Interviewer: The target is a tail assembly chaperone: MLVKINGKKLHLTTFEVETTVKNVRACLKAQKVFAKLSIAINKVKDDDDQSILDVLTAQENLLDEEEKFLKKILHLSDAQVDKIEDSAPEDVSEFVTDLIGKILQVDDSKSDND

The starting design is a 69-residue minibinder: SEEEKRERLIEQAEEAIEEIEKNEGMPEDEKEEYLEILEEIKEALEEGFVNRHIEAFLPVIMQVVSQLQ

The predicted pose of the binder on its target:
């Protein structure tokens, strides 16, 4: 079973990804990591030097984990990873979330429909 | 509304916690990990924090509980 995702916003091509057990497990692991890092970023108080460093570290870790996930599951070259680094961080997060949703066949399009 | 969306997300987190707690096929260490994350997500939602990864996590965990056990 293959899913397609358009990587144009990240300066990449269109990819076809197999929904194998290996890829499903990678998505589940990544979601836990992304959720933990997102929570950590939101909880850090920024009224001292250590808190500022913790926020910057958590933000950097989130970006690094998103890039590692994409490199692994899309089999990206180092040059393709460099192109991701030319992209806006929110575009990377959106792409990662869309890809995981497609692989896991999760319907998350309800947010705007009341 | 944003408040209704946040309330729905809180209800989803509570449902996920219940489904994980009663799941007999999930290893105990895995249950503890998901429960920790879900409790922190619920706290963040109650404080008004919502972001893409928190929103995406909830439907994923519900699918995991229904499919992998």
């Amino acid at each position: 079973m293959l899913v397609k995702i358009n990587g144009k916003k990240l300066h990449l091509t269109t990819f076809e990804v197999e929904t194998t057990v290996k890829n499903v497990r990678a998505c589940l692991k990544a979601q836990k990591v992304f959720a933990k890092l997102s929570i950590a970023i939101n909880k850090v108080k920024d009224d001292d030097d250590q808190s500022i460093l913790d926020v910057l570290t958590a933000q950097e870790n989130l970006l690094d984990e998103e890039e590692k996930f994409l490199k692994k599951i899309l089999h990206l070259s180092d040059a393709q990873v460099d192109k991701i680094e030319d992209s806006a961080p929110e575009d990377v997060s959106e792409f990662v979330t869309d890809l995981i949703g497609k692989i896991l066949q999760v319907d998350d399009s309800k947010s705007d429909n009341d | 509304s944003e408040e209704e969306k946040r309330e729905r997300l809180i209800e989803q987190a509570e449902e996920a916690i219940e489904e994980i707690e009663k799941n007999e096929g999930m290893p105990e260490d895995e249950k503890e990990e998901y429960l920790e994350i879900l409790e922190e997500i619920k706290e963040a939602l109650e404080e008004g924090f919502v972001n893409r990864h928190i929103e995406a996590f909830l439907p994923v965990i519900m699918q995991v509980v229904s499919q992998l056990q």

Where do they meet?

Designer: Every structure and effect here is a model's prediction, with no binding measured. Binder helix 2 lies along the target's K32, K36 and I39. From helix 3, H53 reaches target F34, L62 and E66, F57 rests against target Q31, K32 and A35, and V60 meets target Q31 and L104.

Interviewer: Does combining S1->K, E40->Y, R52->G and H53->Y reduce affinity?

Designer: Yes, predicted affinity decreases. Y53 keeps the hydrogen bond to target E66 and Y40 adds target K36, but G52 gives up most of arginine's contact with target S93, E94 and T97, and the binder shifts. Glycine may also loosen helix 3. The parent, our best design so far, stays.

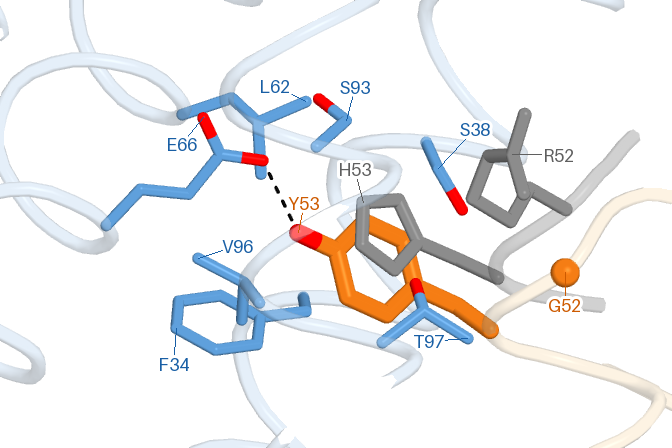
H53->Y and R52->G near target F34, E66 and T97, with old side chains gray, new ones orange and target residues blue. Throughout, dashed lines are the polar contacts of just the one model drawn; a bond that most other predictions lack is treated as absent in the text.

Interviewer: Should I worry that N51->D, R52->P and Q63->H might wreck binding?

Designer: No, predicted binding holds, and the parent stays. P52 sheds most of arginine's contacts, while loop residue D51 gains a hydrogen bond to target S38. H63 keeps the bond to target L104's backbone and adds V106, so gains may offset losses.

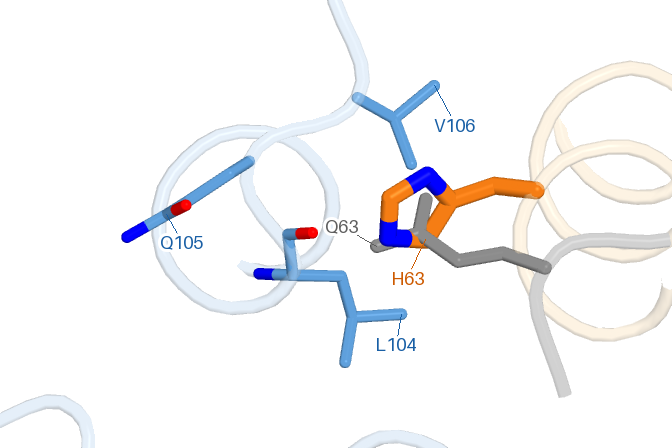
Q63->H beside target L104, Q105 and V106.

Interviewer: Tell me what Y34->Q does to affinity.

Designer: It leaves modelled affinity about unchanged. The helix 2 tyrosine leans on target K32, which glutamine only grazes, so the ring seems dispensable here.

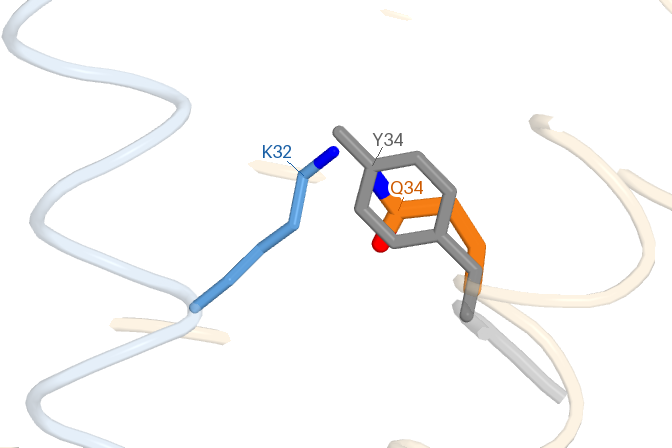
Y34->Q beside target K32.

Interviewer: What's the verdict on I37->Q, E55->D and V64->F?

Designer: Unfavorable: much weaker predicted binding, with no reliable placement of the binder. In the parent, I37 lies against target K32 and K36, V64 meets target L28, and E55 has no lasting contact. Polar glutamine may suit the lysines' hydrocarbon stems poorly, though its effect isn't isolated.

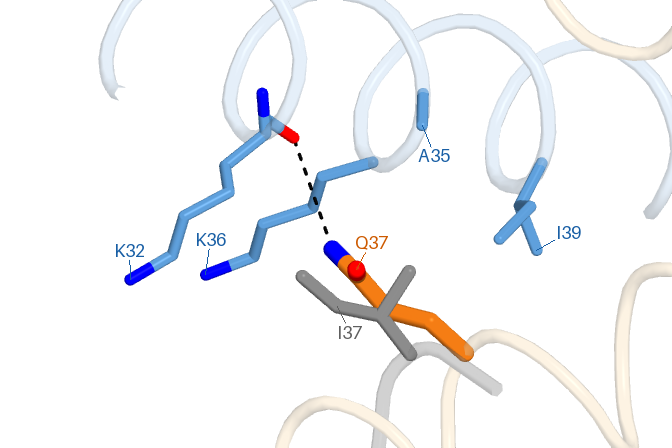
I37->Q among target K32, A35, K36 and I39.

Interviewer: Does a design with R8->H, I37->W and F57->K lose or gain affinity?

Designer: It is predicted to lose a great deal, and its docking is uncertain. R8 is peripheral, but I37 and F57 both cover the area around target K32. Tryptophan may crowd it, while lysine replaces a ring with positive charge near the target's own lysines.

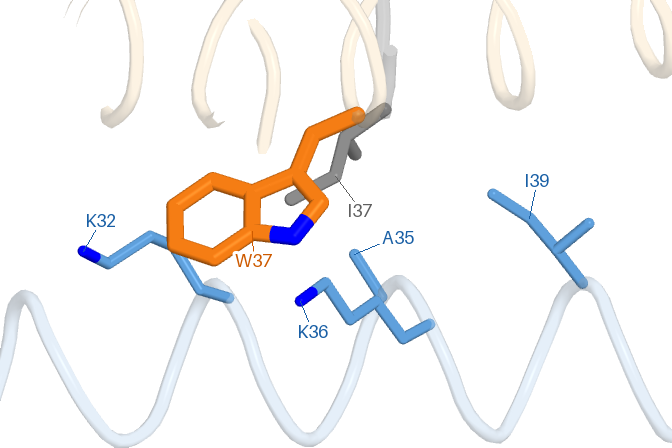
I37->W, overlaid on the parent's pose, near target K32, A35, K36 and I39.

Interviewer: Does L68->N reduce affinity?

Designer: No, computed affinity seems steady. Neither side chain holds a target contact from this spot in the binder's tail.

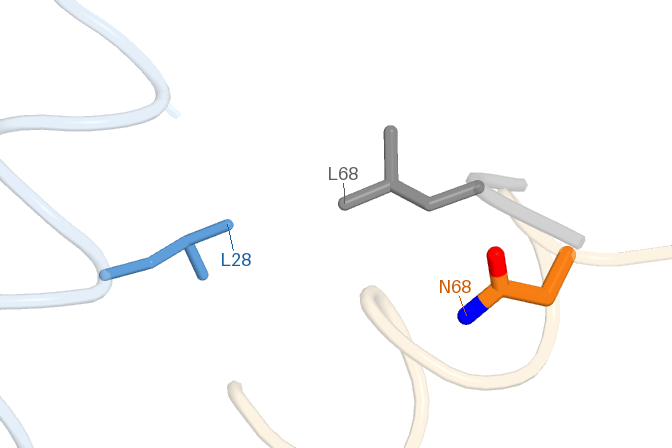
L68->N with target L28.

Interviewer: I'm worried about E30->G, E40->F, I41->V and A56->I together. Should I be?

Designer: Yes, binding is predicted to worsen, and the new contacts can't be trusted. The parent's E40 and I41 touch target I39, E30 has no stable partner, and A56 sits against target Q31 and T97. Isoleucine may be too bulky there, but the helix 2 mutations could also matter.

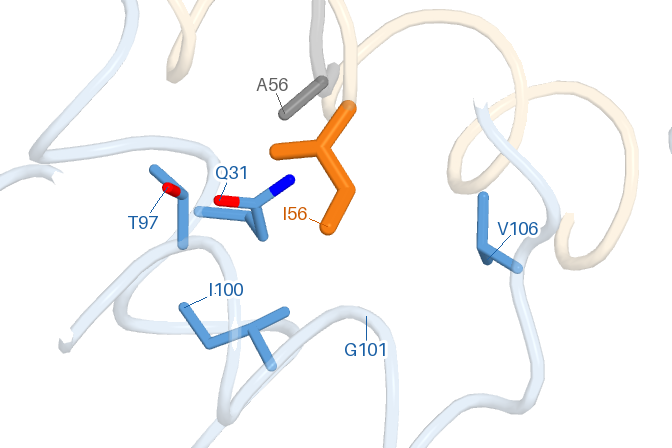
A56->I near target Q31, T97 and I100.

Interviewer: What does A56->S do to affinity?

Designer: It leaves it about the same in the model. Like alanine, serine touches target T97 and hydrogen-bonds to Q31, which alanine does through its backbone. Staying small probably preserves the fit.

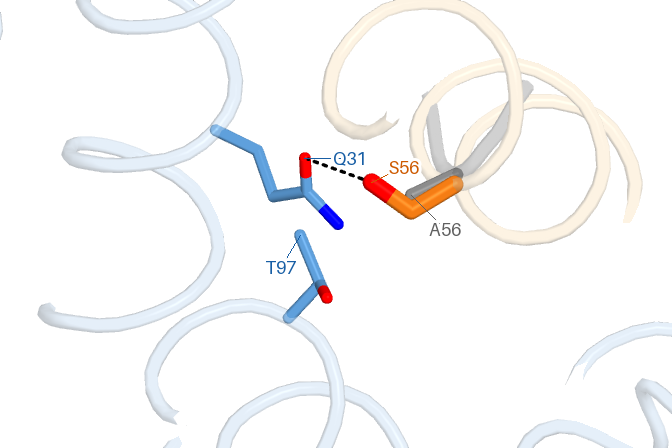
A56->S beside target Q31 and T97.

Interviewer: Your verdict on E33->N, Y34->F, I41->K and A56->L?

Designer: Unfavorable: far weaker expected binding, without a dependable pose. The design removes the charge behind E33's salt bridges to target K32 and K36, puts a charge where I41 meets target I39, and enlarges position 56. Any of these could hurt, while F34 at least retains a ring.

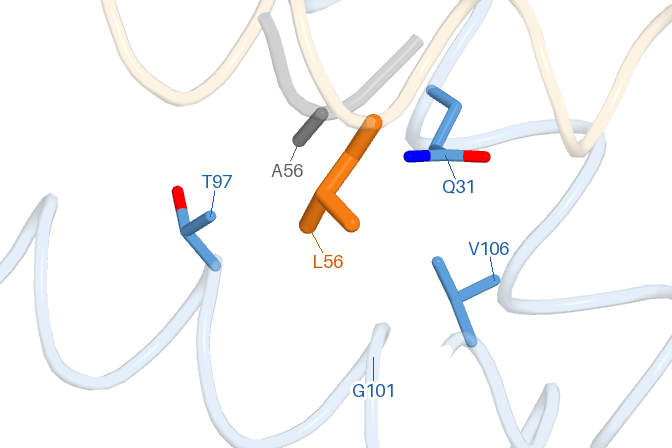
A56->L near target Q31, T97 and V106.

Interviewer: Does N23->S lose or gain affinity relative to the parent?

Designer: Neither, by prediction. This binder loop position stays clear of the target. Binder V64 loses contact with target L28, apparently at little cost.

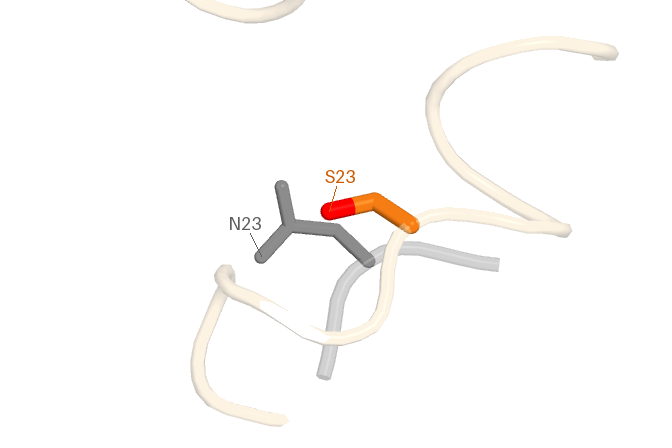
N23->S, with no target residue close enough to draw.

Interviewer: Do E4->R, I37->D, R52->H and E55->H reduce affinity?

Designer: Yes, predicted affinity falls sharply, and no convincing complex emerges. E4->R removes a like-charge pairing with target D114, but the design also replaces the interface residues I37 and R52. Aspartate might look attractive near target K32 and K36, yet probably cannot replace isoleucine's nonpolar packing.

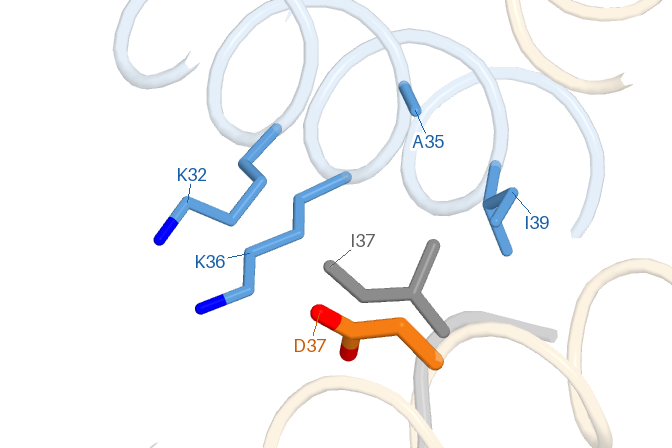
I37->D, overlaid on the parent's pose, near target K32, A35, K36 and I39.

Interviewer: Could S1->N wreck binding?

Designer: No, it is predicted to leave binding alone. The binder's first residue merely brushes target D114, and asparagine makes no lasting contact. The starting design is still the parent.

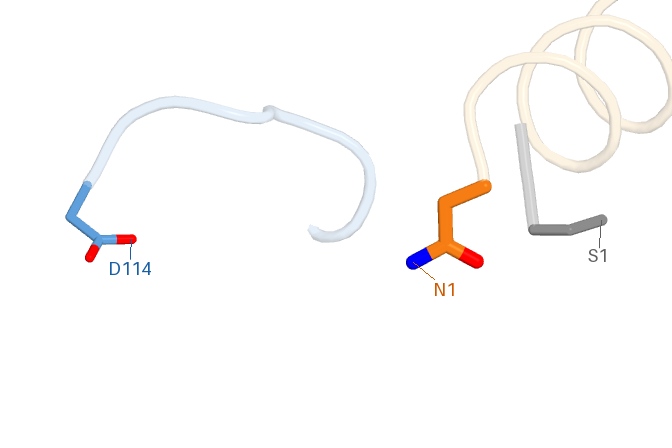
S1->N with target D114.

Interviewer: Tell me what Q63->Y does to affinity.

Designer: It raises predicted affinity, making this the new parent. Glutamine on helix 3 hydrogen-bonds to target L104's backbone, whereas tyrosine nestles against target V24, L28 and L104. A broad ring probably suits that hydrophobic patch better. Binder H53 also gains a backbone hydrogen bond to target Q31.

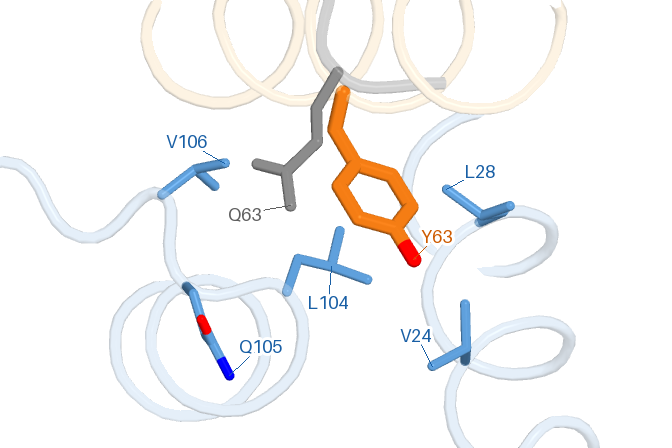
Q63->Y among target V24, L28 and L104.

Interviewer: What's the verdict on P59->K?

Designer: Indifferent: no real predicted change, so it isn't adopted. Lysine on helix 3 keeps proline's contact with target V106 and reaches D108, without forming a salt bridge.

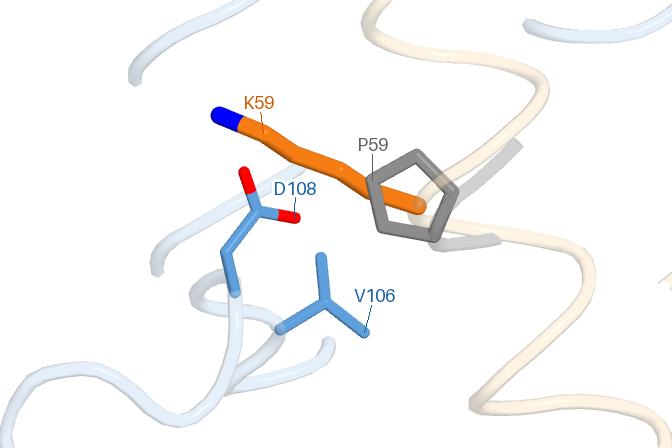
P59->K beside target V106 and D108.

Interviewer: With I41->V, A56->S and S66->N, is affinity lost or gained?

Designer: Lost, the model says. V41 still touches target I39, S56 still meets target T97, and position 66 stays unengaged. A backbone hydrogen bond to target Q31 appears at binder S56 and disappears at H53. These contacts don't clearly explain the loss.

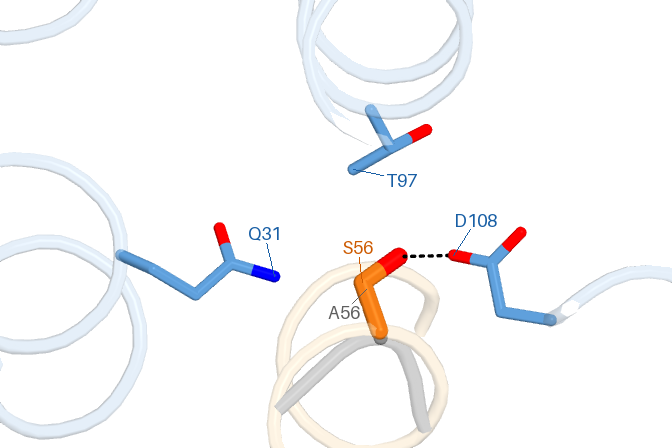
A56->S near target Q31, T97 and D108.

Interviewer: Do Y34->Q, E40->L and F49->Q reduce affinity?

Designer: Yes, computed affinity decreases. L40 forfeits the salt bridge this parent's E40 makes with target K43, and hardly reaches target I39. Q34 only skims target K32, loop residue Q49 loses target S38, and binder Y63 slips off target V24 and L104. The losses probably add up.

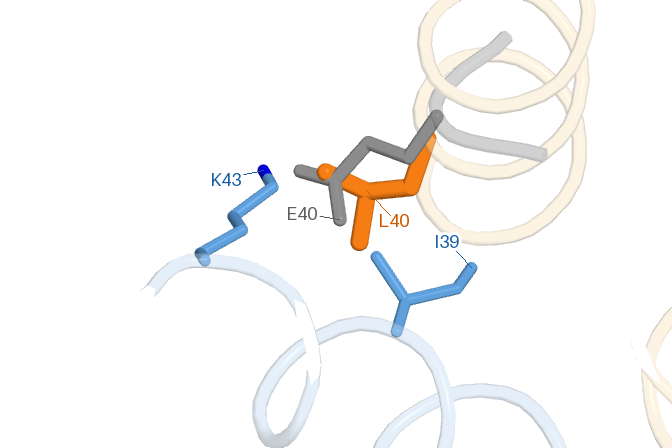
E40->L beside target I39 and K43.

Interviewer: Should I fear for binding with A44->M, I54->Y and P59->K?

Designer: No, they are predicted to enhance it greatly, and all three carry forward. A44 on helix 2 scarcely reaches target N42, but methionine lies against both N42 and K43. On helix 3, I54 only grazes target S38, while tyrosine contacts S38 and I39 and hydrogen-bonds to N42 and the S38 backbone. K59 still meets target V106. Since P59->K alone is neutral, the gain probably comes from M44, Y54 or both.

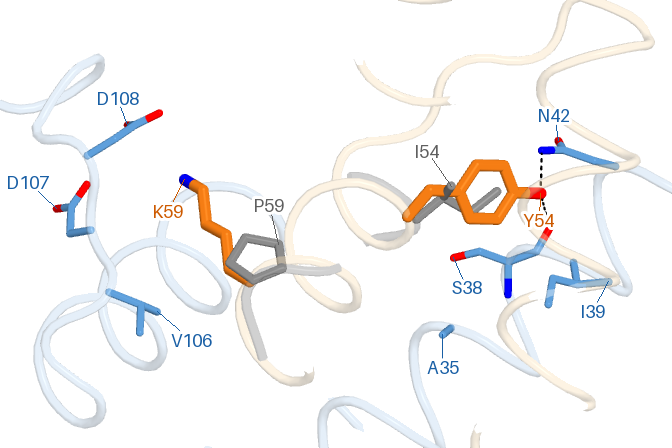
I54->Y and P59->K near target S38, I39, N42 and V106.

Interviewer: What do A16->L, E40->Q, R52->I and A56->S do to affinity?

Designer: They raise predicted affinity and are all kept. I52 retains arginine's contacts with target S93, E94 and T97, S56 adds a hydrogen bond to target Q31, and binder V60 regains target L104. Q40 stays on target I39 but loses the K43 salt bridge. L16 on helix 1 has no stable target contact, though it might support the fold. No single mutation can take the credit.

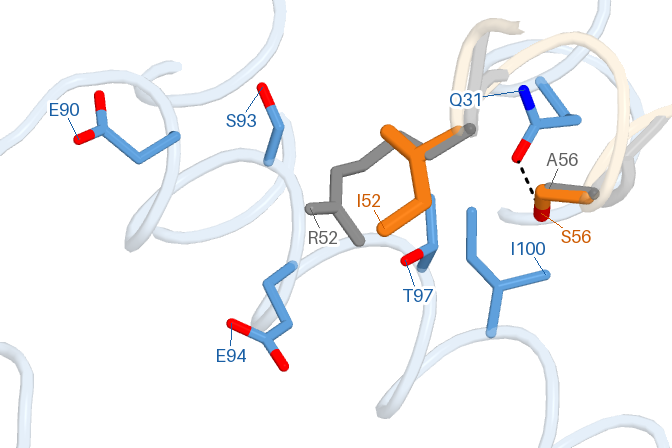
R52->I and A56->S near target Q31, S93, E94 and T97.

Interviewer: Which design is best overall?

Designer: That one, predicted to bind far better than the start, with a confidently modelled interface. It carries A16->L, E40->Q, A44->M, R52->I, I54->Y, A56->S, P59->K and Q63->Y.

Its sequence is: SEEEKRERLIEQAEELIEEIEKNEGMPEDEKEEYLEILEQIKEMLEEGFVNIHYESFLKVIMYVVSQLQ

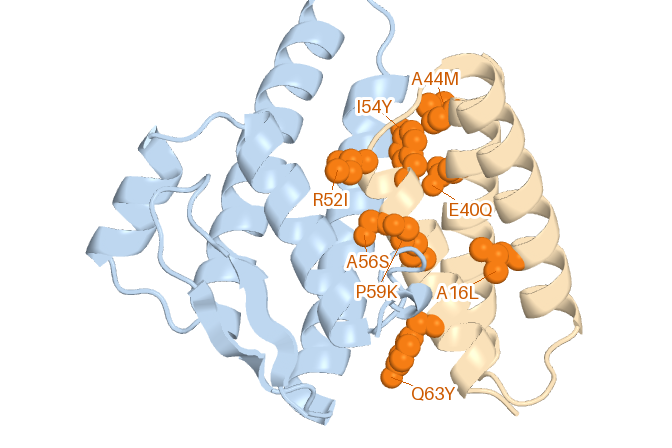
The final complex, with the target pale blue, the binder pale orange and side chains that differ from the start as orange spheres.

Interviewer: So what does this target want from a binder?

Designer: The predictions favor broad packing from helices 2 and 3. The clearest single lesson is tyrosine at binder position 63, covering target V24, L28 and L104. They also favor side chains large enough to reach the target's S38 to K43 stretch, as M44 and Y54 do together.

In the middle, the favored designs keep nonpolar I37 and F57 against target K32, and I41 against target I39. Acidic E33 pairs with target K32 and K36, while H53 hydrogen-bonds to target Q31 and E66. Binder position 56 seems to suit small alanine or serine, and position 52 accepts isoleucine, so needs no charge.

The predictions argue against polar or very bulky residues at binder position 37, lysine at 41 or 57, and large side chains at 56, though each warning comes from combined mutations. The substitutions at binder positions 1, 23 and 68, outside the main interface, make little predicted difference.